Client: How does a nanobody grip a patch where greasy leucine and isoleucine side chains lie among charged glutamates and lysines? That is the problem on this largely helical face of a bacterial chorismate mutase.

The target sequence is: MAVKGIRGAITVKSNSIADIKEAVIELLEQMLKQNSIEIKNISHVIFTMTEDLNAAFPAKFARTELGFTETAMMCFNEIDVPGALEKCLRILIVLNCKDDFVPQFVYLKGAEILRK

The starting nanobody is: QVQLQESGGGLVQAGGSLTLSCAVSGLTSSIRSMGWFRQAPGKEREFVAAITGKVGLEYYTDSVKGRFTISRDNAKNTVFLQMNSLKPEDTAVYYCAAREEGRGLIIEKEKDVDYWGQGTQVTVSS

A model of the two together, with the target as the first chain:
Amino acid sequence: MAVKGIRGAITVKSNSIADIKEAVIELLEQMLKQNSIEIKNISHVIFTMTEDLNAAFPAKFARTELGFTETAMMCFNEIDVPGALEKCLRILIVLNCKDDFVPQFVYLKGAEILRK
Amino acid sequence: QVQLQESGGGLVQAGGSLTLSCAVSGLTSSIRSMGWFRQAPGKEREFVAAITGKVGLEYYTDSVKGRFTISRDNAKNTVFLQMNSLKPEDTAVYYCAAREEGRGLIIEKEKDVDYWGQGTQVTVSS
């Protein structure tokens, strides 16, 4: 048995509760689907948002929309590096898994540039 | 107002296949998640499968994993349940279920369901 991280990122249309909520839902659903994750096997989740996104805590929507009711989660600001991608939500899922599990990282919308 | 209409039920031999469909009409923009429950005679209605959001995260009760596949046509607001390798214990009335936007995306229990269809009978003969 192993512990592995799964990275995801998505750009958000605007700094609004609605747009942050939809971005969290879309990114998490894709991360869960592409990695065949059962939520019970998640150790914890870390969310970061760039400083231009502060209308809501992204972890709230993981709990209320996708049933992450027993999952340890924290939300952080992303490091404010000049020239970095704006309006970006990042998620790190730390997963209990089999040793041969291969994480599939998920980069959506404008965050596709982070794949490299 | 949202209405759900199941179709595709019927009689099938054990080992056979059946496809159920569920069409959503009315205020369809309010629906984010859909699923299927079933009720065998004398038993409580139980969760079978669901599909969430625009992405389409699918999940299943253990007894149907690998045999049933849920899918959705987002353009038509229709959900399908492909049932393969049917067994007599799959005999039940199958109900389409929908959950409204804003109440979360997960359907696993009857309390999670905002709208029910009328049900369609599936009978699997041995």
């Amino acid at each position: 048995m192993a512990v592995k991280g799964i990275r995801g990122a998505i750009t958000v249309k605007s700094n609004s509760i609605a747009d942050i909520k939809e971005a969290v839902i879309e990114l998490l659903e894709q991360m869960l689907k592409q990695n065949s994750i059962e939520i019970k096997n998640i150790s914890h989740v870390i969310f970061t948002m760039t400083e231009d996104l502060n209308a809501a805590f992204p972890a709230k929507f993981a709990r209320t929309e996708l049933g992450f009711t027993e999952t340890a989660m924290m939300c952080f600001n992303e490091i404010d590096v000049p020239g970095a991608l704006e309006k970006c939500l990042r998620i790190l899922i730390v997963l209990n898994c089999k040793d041969d599990f291969v994480p599939q990282f998920v980069y959506l919308k404008g965050a596709e540039i982070l794949r490299k | 107002q949202v209405q759900l209409q199941e179709s595709g039920g019927g009689l099938v031999q054990a080992g056979g296949s059946l496809t159920l469909s569920c069409a959503v009409s009315g205020l369809t923009s309010s629906i984010r998640s859909m699923g299927w429950f079933r009720q065998a005679p004398g038993k409580e209605r139980e969760f079978v499968a669901a599909i969430t959001g625009k992405v389409g995260l699918e999940y299943y009760t253990d007894s149907v994993k690998g045999r049933f596949t849920i899918s959705r046509d987002n353009a038509k607001n229709t959900v399908f349940l492909q049932m393969n390798s049917l067994k007599p214990e799959d005999t039940a009335v199958y109900y389409c279920a929908a959950r409204e936007e804003g109440r979360g995306l997960i359907i696993e229990k009857e309390k999670d369901v905002d709208y029910w269809g009328q049900g369609t009978q599936v009978t699997v003969s041995s």

Consultant: It has to cover the hydrocarbon while leaving the charges either water or a polar partner. The structures and binding effects here are all computed, so treat them as plausible estimates rather than measurements. Numbering runs sequentially along each chain, with no antibody scheme.

Client: What does Glu58Asp do in the binder's CDR2?

Consultant: Predicted binding is stronger, so it is kept. Glu58 has no steady contact, while Asp58 just grazes the target's Lys33. The shorter side chain may hold its negative charge better placed for that lysine, though the contact is slight.

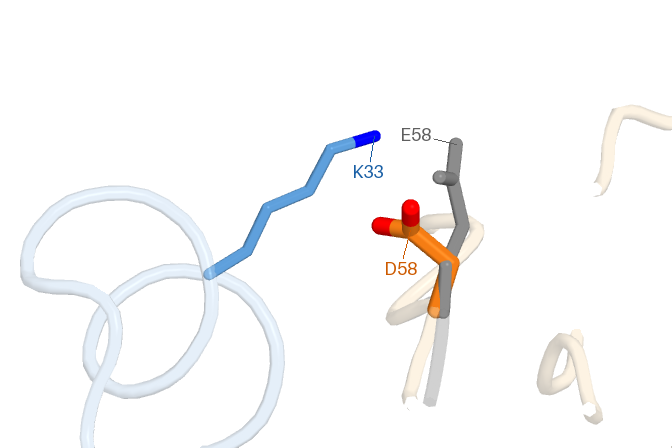
Glu58Asp beside target Lys33, with the old side chain gray, the new one orange and the target blue. These views use one predicted model apiece and draw its polar contacts as dashes; the text counts only contacts that most of the models share.

Client: And Leu57Tyr, next door?

Consultant: It is predicted to improve binding and joins Asp58. Leu57 rests against the target's Glu29, Leu32 and Lys33. Tyr57 keeps the Leu32 contact and hydrogen-bonds to the backbone of target Ile37, probably gaining by combining a greasy ring with a polar tip. The binder's framework Asp62 also picks up a salt bridge to target Lys40.

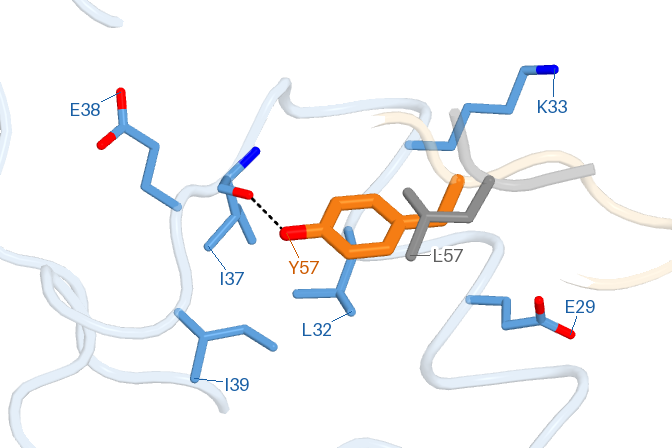
Leu57Tyr with target Glu29, Leu32, Lys33 and Ile37.

Client: What about Gly53Asn and Gly56Ala in CDR2, with Ile106Leu in CDR3?

Consultant: Predicted binding is about the same, so none is adopted. Asn53 loses glycine's faint touch on target Glu29, Ala56 makes a backbone hydrogen bond to target Lys33, and Leu106 covers target Leu66 as isoleucine does. Binder Asp58 gains a salt bridge to Lys33. The mutations could each be neutral, or could cancel out.

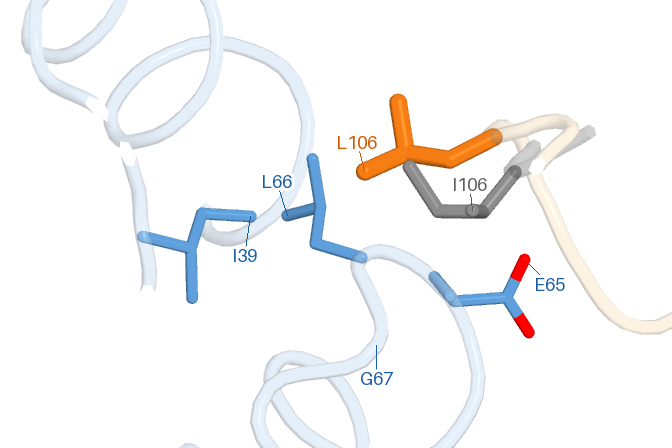
Ile106Leu near target Ile39, Glu65, Leu66 and Gly67.

Client: How does Met34Val in CDR1 fare?

Consultant: Predicted binding is weaker, and methionine stays. Neither residue steadily touches the target, and binder Asp58 even gains its salt bridge to target Lys33, so the contacts don't explain the loss.

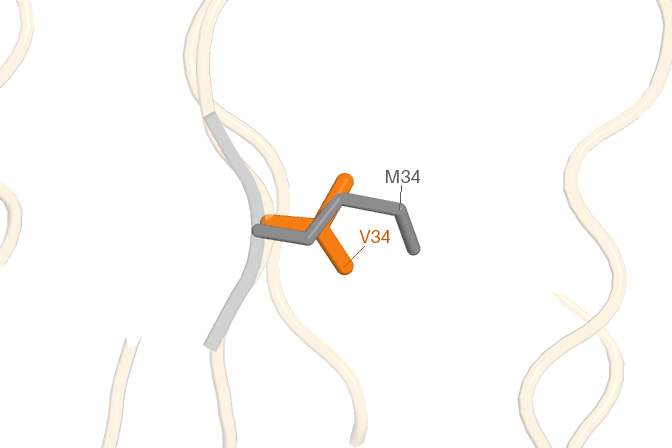
Met34Val, with no target residue close enough to draw.

Client: And Asp112Ala in CDR3?

Consultant: That is predicted to impair binding and is dropped. Neither side chain has a lasting target contact. The aspartate might help shape its own loop, but that is conjecture.

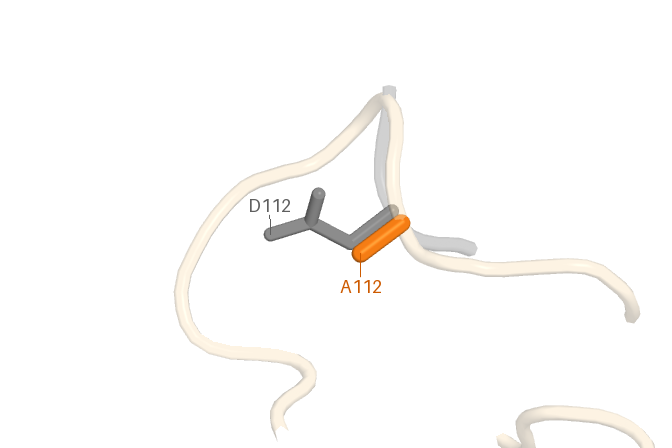
Asp112Ala, with no target residue in drawing range.

Client: Suppose a mutant combines Arg32Pro, Thr52Glu and Leu105Ser, one in each CDR.

Consultant: Predicted binding is far weaker, with no reliable placement on the target. In the best design so far, Arg32 brushes target Glu22 and Ile25, and Thr52 hydrogen-bonds to target Glu29. Leu105 lies against target Glu29 and Leu66, and pairs backbone to backbone with Glu65. Charge repulsion, lost hydrophobic surface or proline's rigidity could each contribute.

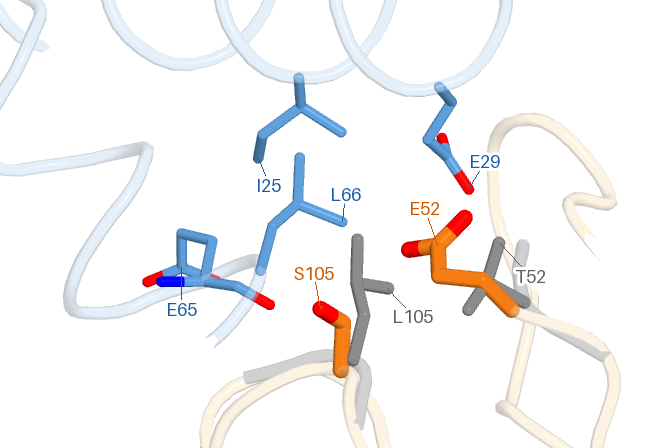
Leu105Ser and Thr52Glu laid onto the earlier design's pose, with target Ile25, Glu29, Glu65 and Leu66.

Client: What about Thr52Asn alone?

Consultant: It is predicted to impair binding severely. Threonine's hydrogen bond to target Glu29 gives way to glancing contacts with Glu29 and Leu66. Asparagine can donate hydrogen bonds too, so the donor's exact position seems to matter.

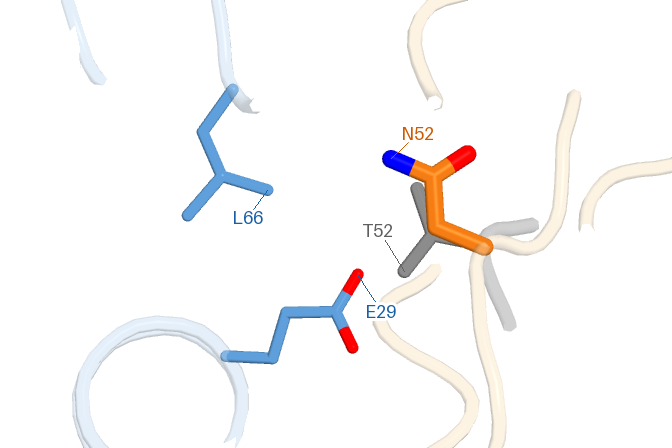
Thr52Asn with target Glu29 and Leu66.

Client: And Thr52Tyr?

Consultant: Predicted binding is much weaker, and no dependable complex emerges. Tyrosine has a hydroxyl, but carries it beyond a bulky ring, probably too far out to reproduce threonine's bond to target Glu29.

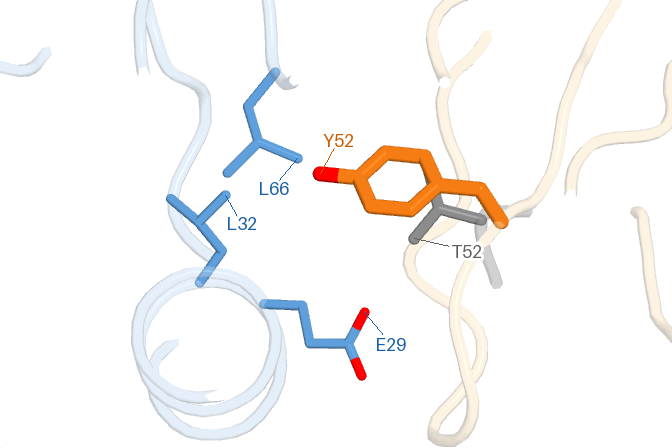
Thr52Tyr with target Glu29, Leu32 and Leu66.

Client: What happens with Ser33Ala, Gly53Ala and Glu108Ala, spread over the three CDRs?

Consultant: Together they are predicted to improve binding, and all carry forward alongside Tyr57 and Asp58. Of the old residues only Gly53 even grazes the target, at Glu29, and no new alanine makes steady contact. Binder Asp58 gains the salt bridge to target Lys33, but that also appears in mutants that bring no benefit. The effect may come through loop shape, and no single mutation can take the credit.

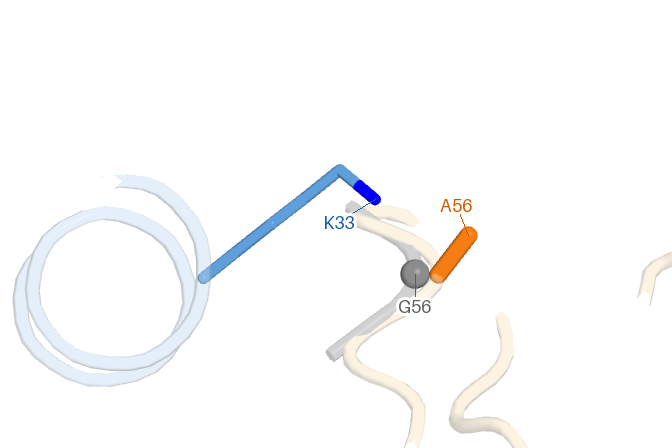
Gly56Ala beside target Lys33.

Client: I also have Gly56Ala alone in CDR2, which comes just before that trio and is made on the design carrying only Tyr57 and Asp58. How does it compare there?

Consultant: Predicted binding is weaker, so Gly56 stays. Glycine lightly touches target Glu29 and Lys33, while alanine makes a backbone hydrogen bond to Lys33, which doesn't explain a loss. The turn may prefer glycine's flexibility. The mutant with Ala33, Ala53 and Ala108 is the one that becomes the best design so far.

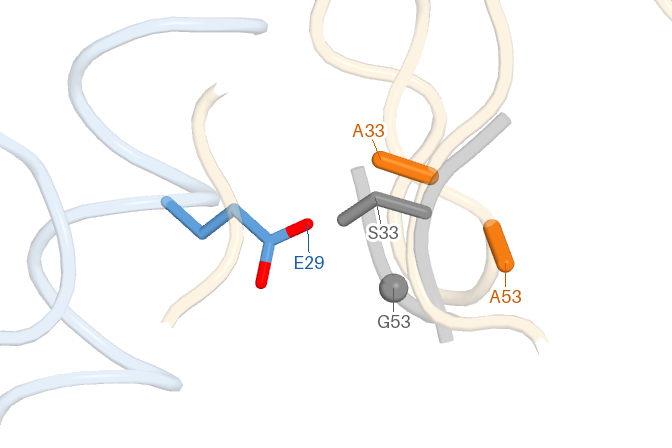
Gly53Ala and Ser33Ala with target Glu29.

Client: What does Thr52Asn do on that new background?

Consultant: Again, predicted binding is far weaker. With threonine the bond to target Glu29 is present, while with asparagine the binder cannot be placed confidently. The alanines evidently don't relax this requirement.

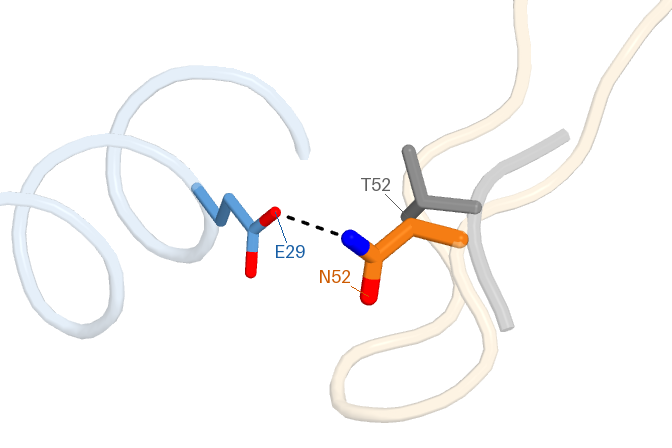
Thr52Asn beside target Glu29.

Client: How about Leu105Ile in CDR3?

Consultant: Predicted binding is essentially unchanged, and leucine stays. Both isomers nestle against target Glu29 and Leu66 and keep the backbone hydrogen bond with Glu65. This spot appears to tolerate either branching pattern.

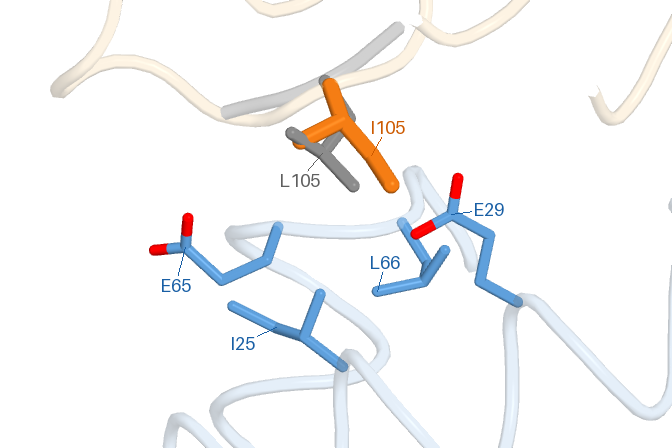
Leu105Ile with target Ile25, Glu29, Glu65 and Leu66.

Client: And Thr52Lys, Tyr57Leu and Leu105Arg together?

Consultant: They are predicted to impair binding greatly, leaving no trustworthy pose. Positive charges might seem suited to the target's glutamates, but this mutant removes the hydroxyls that bond to target Glu29 and Ile37, along with the leucine covering Leu66. Their shares of the loss can't be separated.

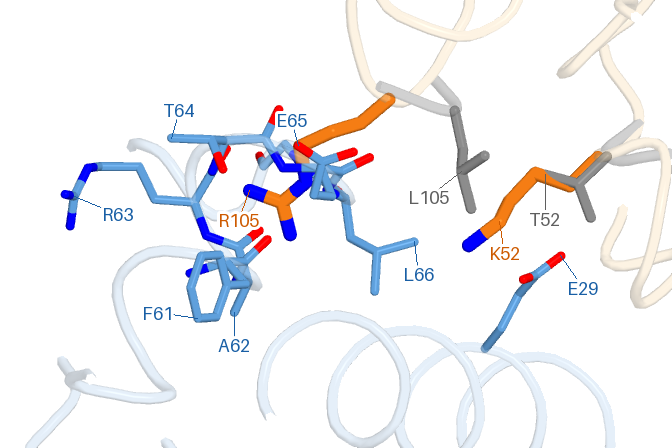
Leu105Arg and Thr52Lys laid onto the earlier design's pose, with target Glu29 and Phe61 through Gly67.

Client: What does Thr52Met do?

Consultant: Predicted binding is much weaker. Methionine lies against target Glu29 and Leu66 but cannot replace threonine's hydrogen bond. Binder Arg32 gains a salt bridge to Glu29, and binder Asp62 no longer sits near the like charge of target Glu38, yet neither compensates. That again suggests a need for a small, well-placed donor.

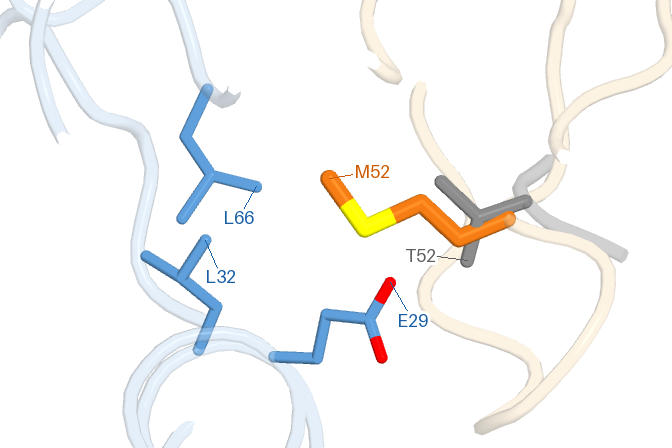
Thr52Met with target Glu29, Leu32 and Leu66.

Client: What of Gly56Trp, Tyr57Met and Leu105Arg?

Consultant: This combination is predicted to impair binding sharply, and its pose is uncertain. Beforehand, Gly56's backbone bonds to target Lys33, Tyr57 to target Ile37, and Leu105 covers target Leu66. Crowding the turn, losing the hydroxyl and putting charge on a greasy spot are all plausible causes.

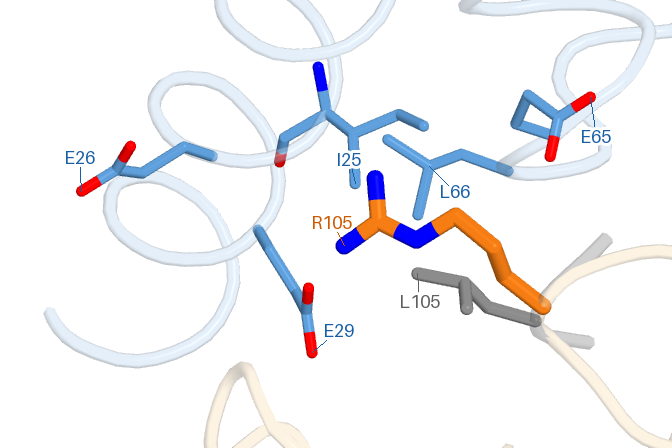
Leu105Arg laid onto the earlier design's pose, with target Ile25, Glu26, Glu29, Glu65 and Leu66.

Client: And Gly104Val in CDR3?

Consultant: Predicted binding is far weaker. Both residues only skim target Thr64 and Glu65, so the contacts offer no explanation. Branched valine may resist a backbone shape that positions the binder's neighbouring Leu105.

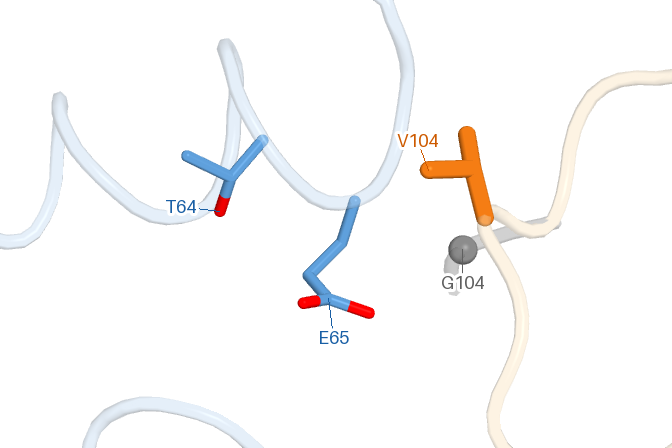
Gly104Val with target Thr64 and Glu65.

Client: How do Tyr57Ser, Gly104Leu and Ile106Phe fare together?

Consultant: They are predicted to impair binding heavily, with no convincing placement. Serine is probably too short to replace tyrosine against target Leu32, Lys33 and Ile37. Leucine adds bulk near target Thr64 and Glu65, and phenylalanine may fit target Leu66 less well than isoleucine. Any of these could matter.

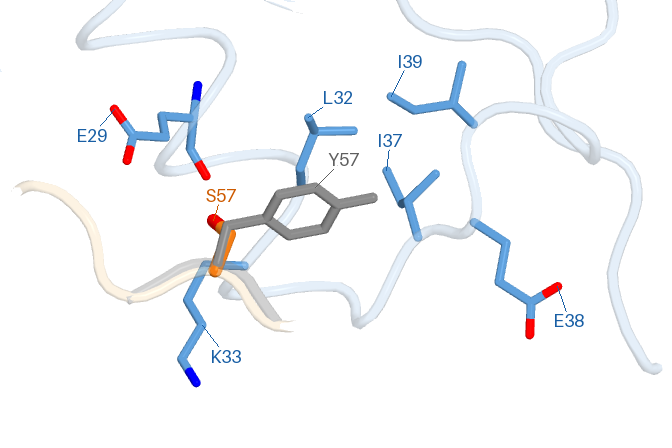
Tyr57Ser laid onto the earlier design's pose, with target Glu29, Leu32, Lys33 and Ile37.

Client: What about Val55His in CDR2?

Consultant: Predicted binding is weaker, so valine stays. Val55 sits against target Glu29, Gln30 and Lys33, with a backbone hydrogen bond to Glu29. Histidine instead touches target Glu26 and Glu29, its backbone bonds to Lys33, and binder Asp58 loses its salt bridge. The larger, more polar ring seems to shift the loop's fit along the helix.

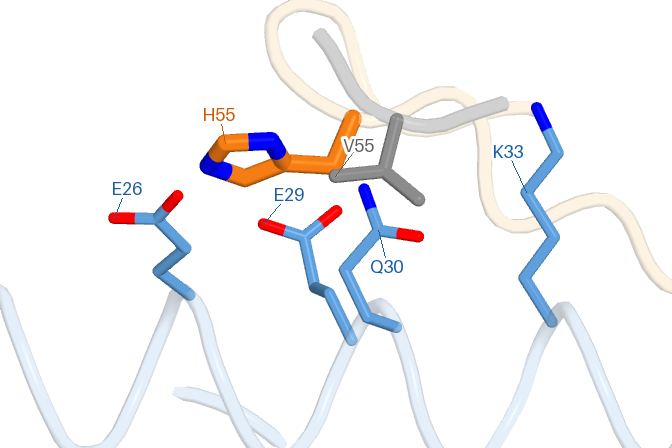
Val55His with target Glu26, Glu29, Gln30 and Lys33.

Client: Which design comes out best overall?

Consultant: The one carrying Ser33Ala, Gly53Ala, Leu57Tyr, Glu58Asp and Glu108Ala. Its predicted binding is far stronger than the starting design's, with moderate confidence in the modelled interface.

Its sequence is: QVQLQESGGGLVQAGGSLTLSCAVSGLTSSIRAMGWFRQAPGKEREFVAAITAKVGYDYYTDSVKGRFTISRDNAKNTVFLQMNSLKPEDTAVYYCAAREEGRGLIIAKEKDVDYWGQGTQVTVSS

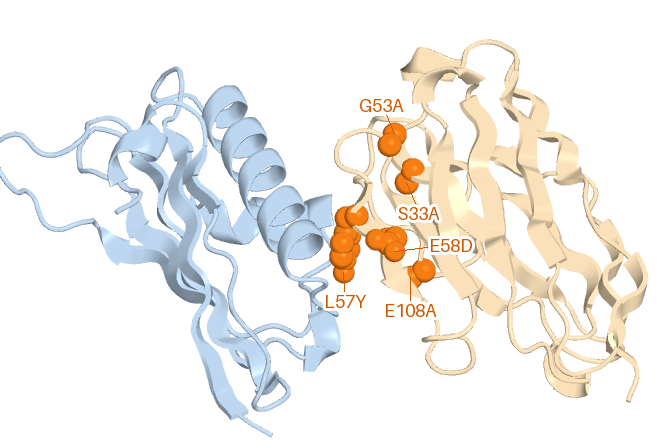
The final complex, with the target pale blue, the binder pale orange and the changed side chains as orange spheres.

Client: So what does this target want from a binder?

Consultant: In CDR2, the predictions favor threonine's compact hydroxyl at 52 for target Glu29, a small hydrophobic valine at 55, and tyrosine at 57 to cover target Leu32 and Lys33 while bonding to Ile37's backbone. In CDR3, they favor aliphatic side chains at 105 and 106 over target Leu66, with leucine or isoleucine serving at 105. Around these, binder Arg32, Asp58, Asp62 and Lys65 pair with target Glu65, Lys33, Lys40 and Glu38 respectively.

They argue against larger residues at 52, histidine at 55 and replacing the glycines at 56 and 104. They also favor keeping the binder's Met34 and Asp112, so a residue without a target contact is not automatically free to change.